# Minibinder variants against a peptidyl-prolyl isomerase

The target is a peptidyl-prolyl cis-trans isomerase from Mycobacteriales.

Target sequence: MACATSLAACGSVAETATAASACPTAAPDSGGTPDWTLPGSTGSVAVTGSTETTAPSITVEAPFSVTETQVHTLQAGDGPVVADTATASVCYMGVNGRDGSVFDSSYDRGASVDFPLDGVVPGFQKAIAGQNVGSTVAVAMTSADGYPDGQPAAGILPGDTLVFEIKILGASS

Starting binder: QNYEKYYEGSFRNRHGRFRYIAYKQRGKWYLLVYRAGEDKRVFSPYVFKTEERMREQVEFLRNQ

Structure prediction before any mutation:
Amino acid sequence: MACATSLAACGSVAETATAASACPTAAPDSGGTPDWTLPGSTGSVAVTGSTETTAPSITVEAPFSVTETQVHTLQAGDGPVVADTATASVCYMGVNGRDGSVFDSSYDRGASVDFPLDGVVPGFQKAIAGQNVGSTVAVAMTSADGYPDGQPAAGILPGDTLVFEIKILGASS
Amino acid sequence: QNYEKYYEGSFRNRHGRFRYIAYKQRGKWYLLVYRAGEDKRVFSPYVFKTEERMREQVEFLRNQ
Repeated sequence: MACATSLAACGSVAETATAASACPTAAPDSGGTPDWTLPGSTGSVAVTGSTETTAPSITVEAPFSVTETQVHTLQAGDGPVVADTATASVCYMGVNGRDGSVFDSSYDRGASVDFPLDGVVPGFQKAIAGQNVGSTVAVAMTSADGYPDGQPAAGILPGDTLVFEIKILGASS
Repeated sequence: QNYEKYYEGSFRNRHGRFRYIAYKQRGKWYLLVYRAGEDKRVFSPYVFKTEERMREQVEFLRNQ
């Protein structure tokens, strides 16, 4: 029976939490099992959630589509419940199911983005509202819950299923 | 392109220079924000019920 207690962590008490990059750009370890795999009406998607130190991975067996928007909590957070009209501070990555391309990513800039949830596409709101702050969430959204007529500037065609991974950093009203 | 209204613009804030596209389709306002000089990078799934709310969001981003 060891009487030695590990008090070697006493040096860290003087450090305050620093404002680190909110959306870390380090790639996830590609050798692991995905956190979520979803077969669609066509194709499939595999999502590994972002962490405190890594960006997410969203891998599509293209073309991927769903007939109903699917939301999956990858890791539940401990913070307050996000109201459906809140402003959420998030890291996110969006992938087009048709071809697996990344069309939008906060990880490209390493910084969070604030979204009023009554001012986002319905699938994005559905993914975040009701979650706890601190959660990581995946959503595969129908075209109707995204851009039903497409979005040419983002290379999104009518009918495209979109997949997002979202890390909820905070919420305010 | 069957947009009821369509706007392009730009703004600068402490994070850099940005270009945006805003348009009305099926009674909703979509807003897409790009970092200037970056092709095909879209940073916003914004959609609003009114032009006023869309313009408020642009002003919010400008003041970041």

Every structure and outcome here is a computed prediction, with nothing measured in a laboratory.

## The fourth strand and the loop before it

The first candidate puts asparagine in place of the binder's Tyr46 and glycine in place of its Val47. Predicted binding is greatly weakened relative to the starting design, our first incumbent. Tyr46 lies against target Phe115 and hydrogen-bonds to the backbone of target Asp114, while Val47 pairs backbones with target Gly119 and Val120. The candidate cannot be placed reliably on the target.

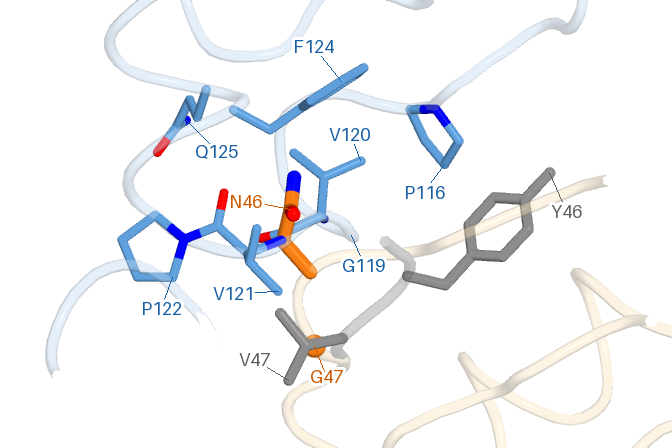
Asparagine 46 and glycine 47 overlaid on the incumbent's pose near target Gly119 to Val121, with old side chains gray, new ones orange and target residues blue. Dashes in these pictures mark polar contacts in a single prediction; a bond that most other predictions lack is treated as absent in the text.

With glutamine in place of Pro45 and leucine in place of Tyr46, the expected effect on affinity is severely detrimental. Pro45 nestles among the target's Phe115, Val121 and Phe124, and no dependable complex emerges after the changes. Polar glutamine probably suits this hydrophobic patch poorly, though either change could be responsible.

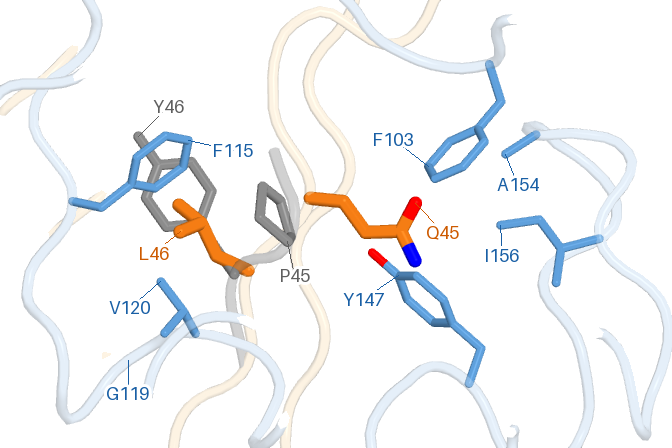
Glutamine 45 and leucine 46 overlaid on the incumbent's pose near target Phe115, Val120 and Tyr147.

With threonine in place of Phe48, the binder is predicted to underperform the incumbent badly. The ring rests on target Pro116 and Gly119. A short, polar side chain presumably cannot cover that surface, and the binder's placement becomes uncertain.

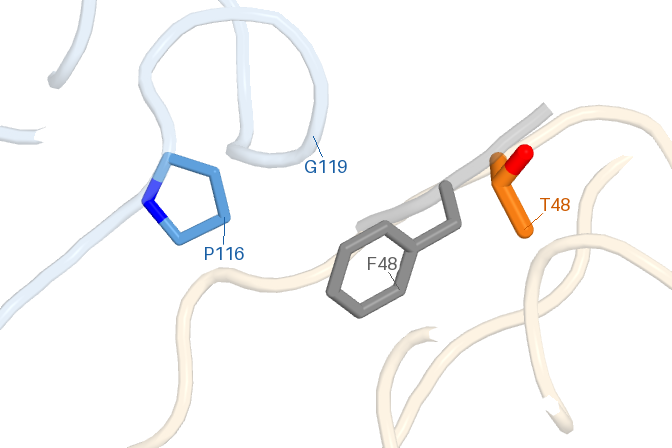
Threonine in place of Phe48, with target Pro116 and Gly119.

One would expect the candidate with serine in place of Tyr46 to bind far more weakly than the incumbent. No convincing arrangement is found. Serine keeps a hydroxyl, but likely lacks both the reach to target Asp114 and the bulk to cover target Phe115.

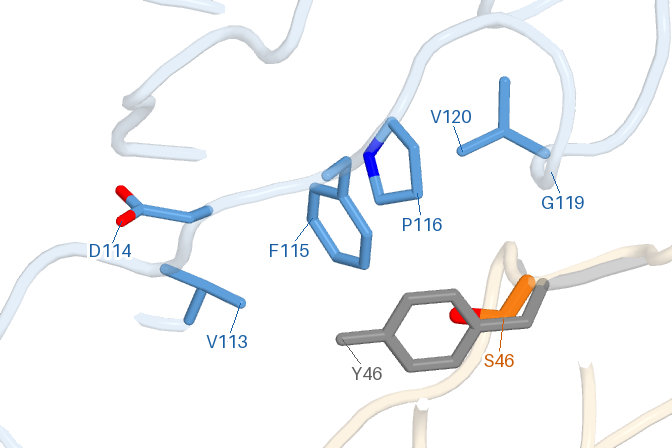
Serine in place of Tyr46, with target Asp114, Phe115 and Pro116.

## The third and fourth strands and their surroundings

Between the incumbent and a candidate with isoleucine in place of Leu32 and methionine in place of Val42, neither is clearly the better predicted binder. Isoleucine meets target Gln151 as leucine does. Methionine reaches target Arg109, where valine only grazes target Asp104 and Ala153, but the pair brings no evident gain and is not kept.

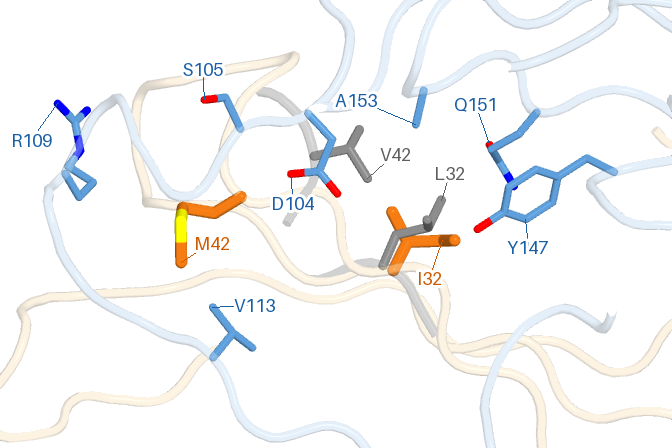
Isoleucine 32 and methionine 42, with target Arg109, Gln151 and Ala153.

Lysine in place of Leu32, with glutamate in place of Arg41, leaves predicted binding greatly weakened. In the incumbent, Leu32 touches target Gln151 and Arg41 forms a salt bridge with target Asp108. The candidate has no trustworthy placement. Repulsion from that aspartate, a charge at a packing position, or both could be the cause.

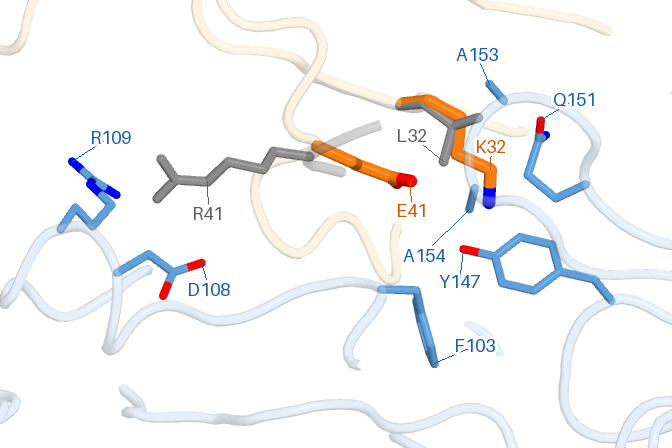
Lysine 32 and glutamate 41 overlaid on the incumbent's pose near target Asp108 and Gln151.

For glutamate in place of Leu32 alone, the expected effect on affinity is detrimental. The modelled complex is unreliable, but a carboxylate, which is costly to shield from water, is plausibly a poor substitute for leucine against target Gln151.

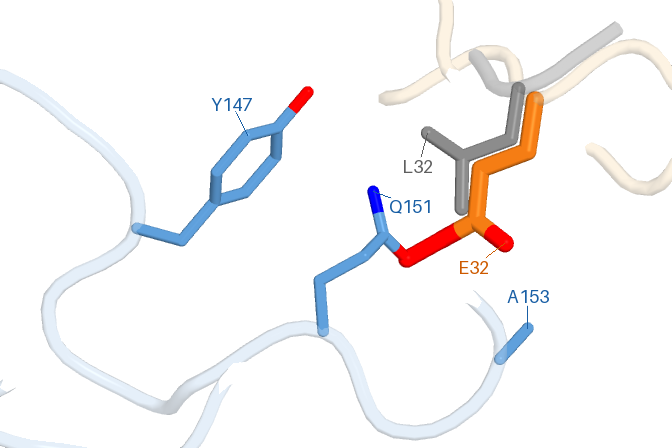
Glutamate in place of Leu32, with target Tyr147, Gln151 and Ala153.

With asparagine in place of Tyr46 alone, the binder is predicted to fall far short of the incumbent, again without a settled position. This change suffices for a large loss even with Val47 intact, probably because the ring against target Phe115 is gone.

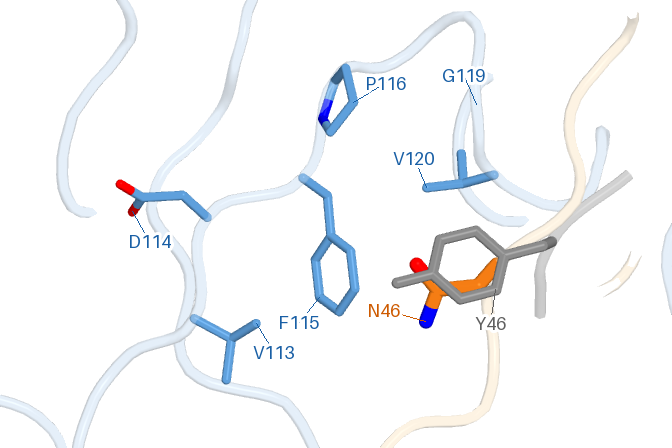
Asparagine in place of Tyr46, with target Asp114 and Phe115.

One would expect phenylalanine in place of Tyr34, together with arginine in place of Gln57, to tighten binding. Phe34 settles against target Ala153, which the tyrosine only brushes. On the binder's helix, Arg57 maintains the contact with target Pro116. Neither change can be credited separately, and both enter the new incumbent.

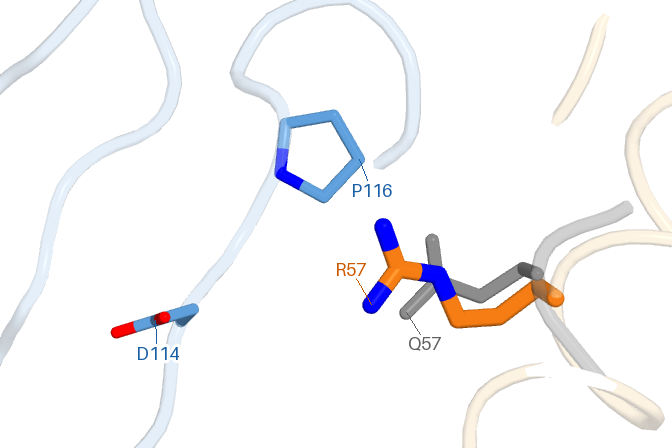
Arginine in place of Gln57, with target Asp114 and Pro116.

Of this incumbent and a candidate with alanine in place of Val47, the better predicted binder is the candidate, which takes over. Alanine retains the backbone hydrogen bonds to target Gly119 and Val120 and the packing against target Val120 and Val121. Elsewhere, binder Tyr30 gains contact with target Val121, while binder Phe43 loses a backbone hydrogen bond to target Asp104. A smaller side chain may seat more easily, though the contacts give no clear explanation.

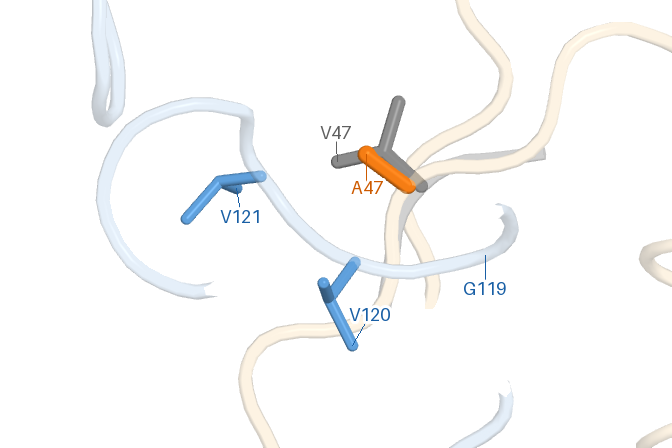
Alanine in place of Val47, with target Gly119, Val120 and Val121.

## The loops and the strands they join

With proline in place of Arg41, predicted binding improves, and the change is carried forward. By this stage the arginine engages target Phe103, Arg109 and Tyr147 and forms a salt bridge with target Asp104. Proline hardly meets the target, but its neighbors gain: Val42 makes a backbone hydrogen bond with target Tyr92, and Ser44 makes one with target Tyr147 while leaning on target Asp104. The benefit may come from a rearranged loop.

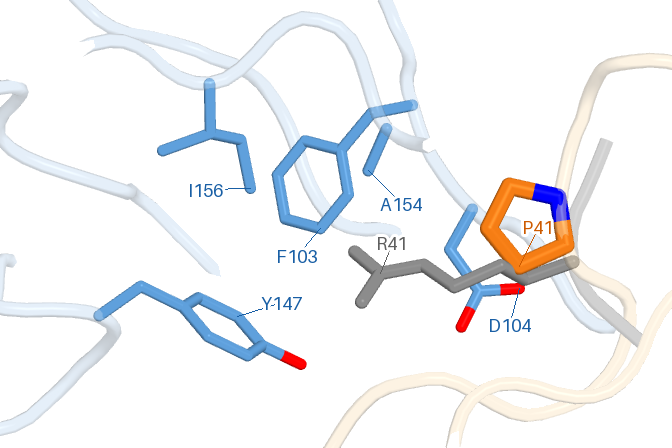
Proline in place of Arg41, with target Phe103, Asp104 and Ala154.

The expected effect of serine in place of Leu32 is strongly detrimental to affinity. Serine hydrogen-bonds to target Gln151 instead of packing against it. That bond apparently cannot repay the loss of leucine's nonpolar bulk.

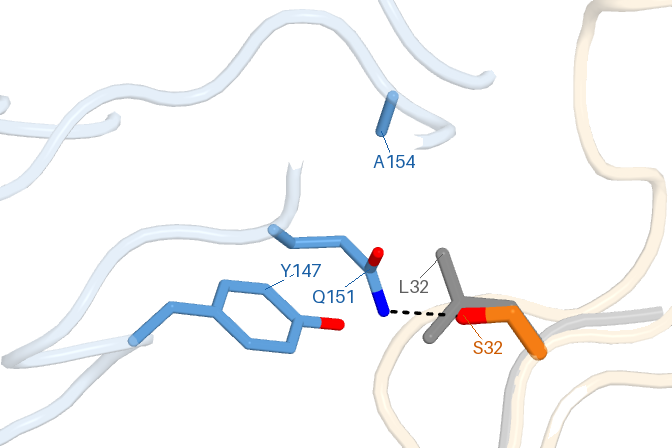
Serine in place of Leu32, with target Tyr147 and Gln151.

Given proline in place of Arg26, the binder is predicted to underperform the incumbent by a wide margin. This loop arginine lies against target Pro148 and Asp149, pairing its charge with the latter. Proline holds no lasting contact, cannot donate a hydrogen bond and may distort the turn.

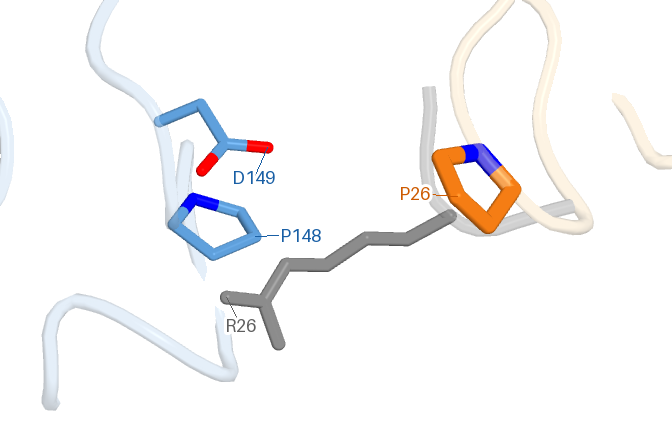
Proline in place of Arg26, with target Pro148 and Asp149.

One would expect a candidate with tyrosine in place of Lys40 and arginine in place of Tyr46 to bind much more weakly. Lys40 contacts target Phe103 and forms a salt bridge with target Asp108, while Tyr46 covers target Phe115. No reliable complex results. This agrees with the other replacements of Tyr46, although the share due to position 40 is unknown.

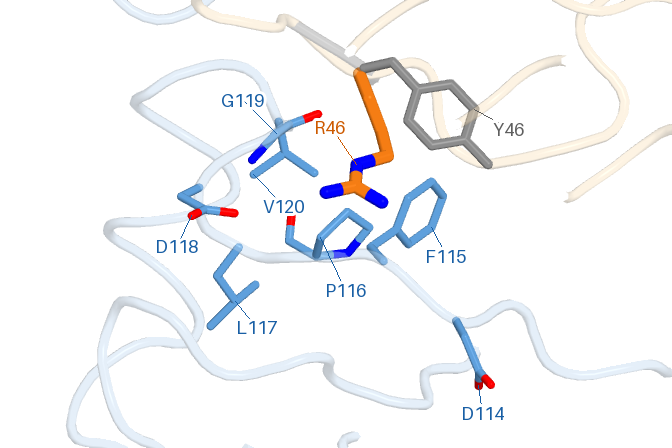
Arginine in place of Tyr46, overlaid on the incumbent's pose near target Asp114, Phe115 and Pro116.

Of the incumbent and a candidate with glutamate in place of Tyr30, the better predicted binder is the incumbent, by far. Glutamate still touches target Tyr147 and even adds a hydrogen bond to target Gln151, so the contacts alone do not explain the loss. The site may need an aromatic ring's broad surface.

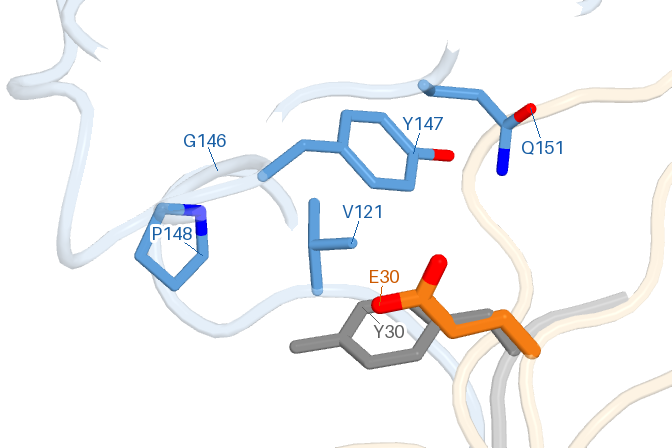
Glutamate in place of Tyr30, with target Val121, Tyr147 and Gln151.

With alanine in place of Tyr30 and glycine in place of Arg53, predicted binding is sharply weakened. The packing against target Tyr147 and the salt bridge to target Asp118 both vanish, as does binder Ala47's backbone bond to target Val120. Glycine may also loosen the helix, but the two changes cannot be weighed separately.

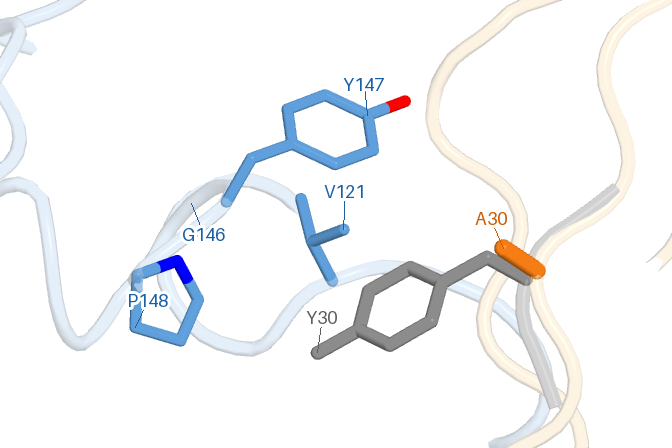
Alanine in place of Tyr30, with target Val121 and Tyr147.

From methionine in place of Pro41, essentially no effect on affinity is expected, so proline stays. Methionine fits against target Asp104 and Ala154 to no apparent advantage. The earlier gain here may therefore owe more to removing arginine than to proline's rigidity.

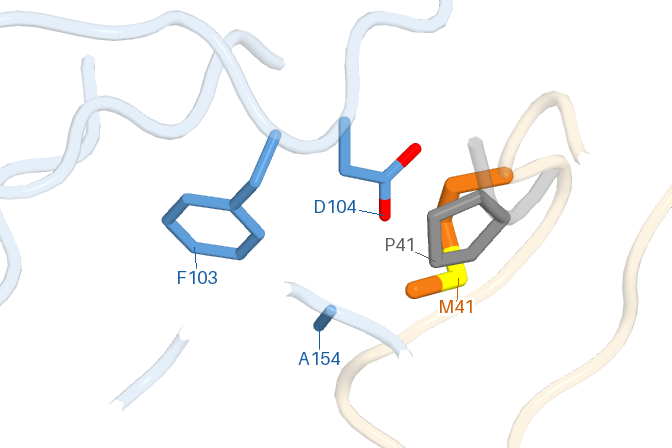
Methionine in place of Pro41, with target Phe103, Asp104 and Ala154.

With asparagine in place of Arg26 and proline in place of Ser44, the binder is predicted to outperform the incumbent, and both changes are kept. Asn26 holds target Asp149 through a hydrogen bond instead of a salt bridge. Pro44 trades serine's bonds to target Asp104 and Tyr147 for packing among target Tyr92, Val113, Phe115 and Phe124. Filling that hydrophobic patch is a plausible benefit, though neither change is tested alone.

Other contacts shift too. Binder Tyr3 bonds to target Gln151, binder Leu32 reaches target Tyr147, and the backbone bond to target Tyr92 passes from Val42 to Phe43. The binder's Pro45 and Tyr46 both leave target Phe115.

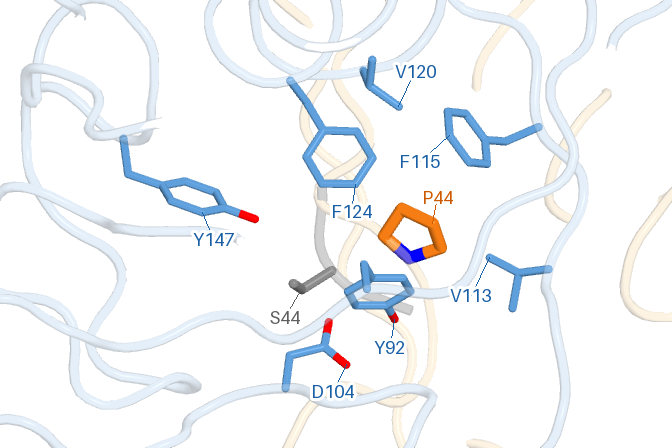
Proline in place of Ser44, with target Tyr92, Val113, Phe115 and Phe124.

One would expect tryptophan in place of Phe34 to weaken binding relative to the incumbent. Both rings rest on target Ala153, so the contacts leave the reason open. The larger indole may simply fit less comfortably.

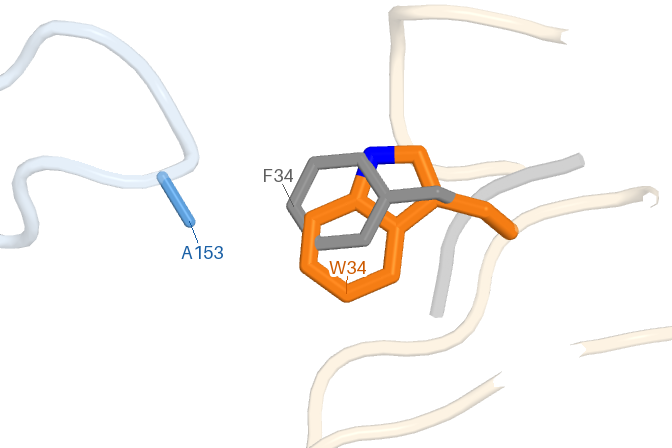
Tryptophan in place of Phe34, with target Ala153.

## The interface as a whole

The best design overall carries Asn26, Phe34, Pro41, Pro44, Ala47 and Arg57, and is predicted to bind far better than the start.

Its sequence: QNYEKYYEGSFRNRHGRFRYIAYKQNGKWYLLVFRAGEDKPVFPPYAFKTEERMRERVEFLRNQ

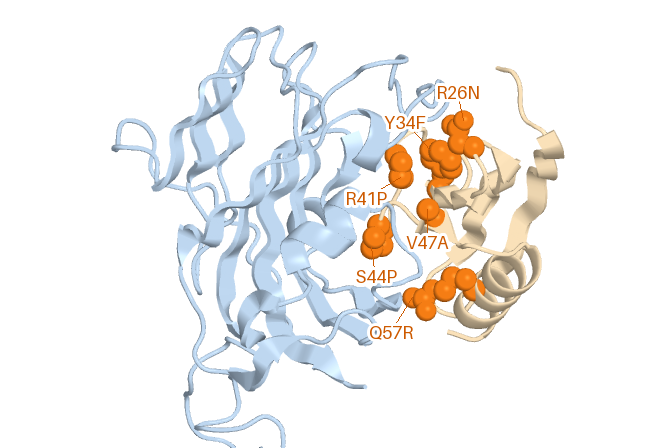
The final complex, with the target pale blue, the binder pale orange and side chains that differ from the start as orange spheres.

The predictions favor a binder that lays compact nonpolar residues, here Pro44 and Pro45, against the target's Tyr92, Phe115, Val121 and Phe124. Beside them, a small Ala47 pairs backbones with target Gly119 and Val120, and Phe48 covers that glycine. Tyr46 is worth retaining, since every candidate replacing it fares far worse, although all were made before it lost contact with target Phe115.

Around the target's Tyr147, Gln151 and Ala153, the predictions favor aromatic Tyr30, leucine or isoleucine at 32, and phenylalanine over tryptophan at 34. At the edges, the preferred design offers target Asp149 a hydrogen-bond donor from position 26, pairs Arg53 with target Asp118, and bonds Arg57 to the backbone of target Asp114. Binder position 41 accepts proline or methionine.

The changes to avoid are charged or small polar residues at binder positions 30 and 32, small polar replacements for the rings at 46 and 48, and proline at 26.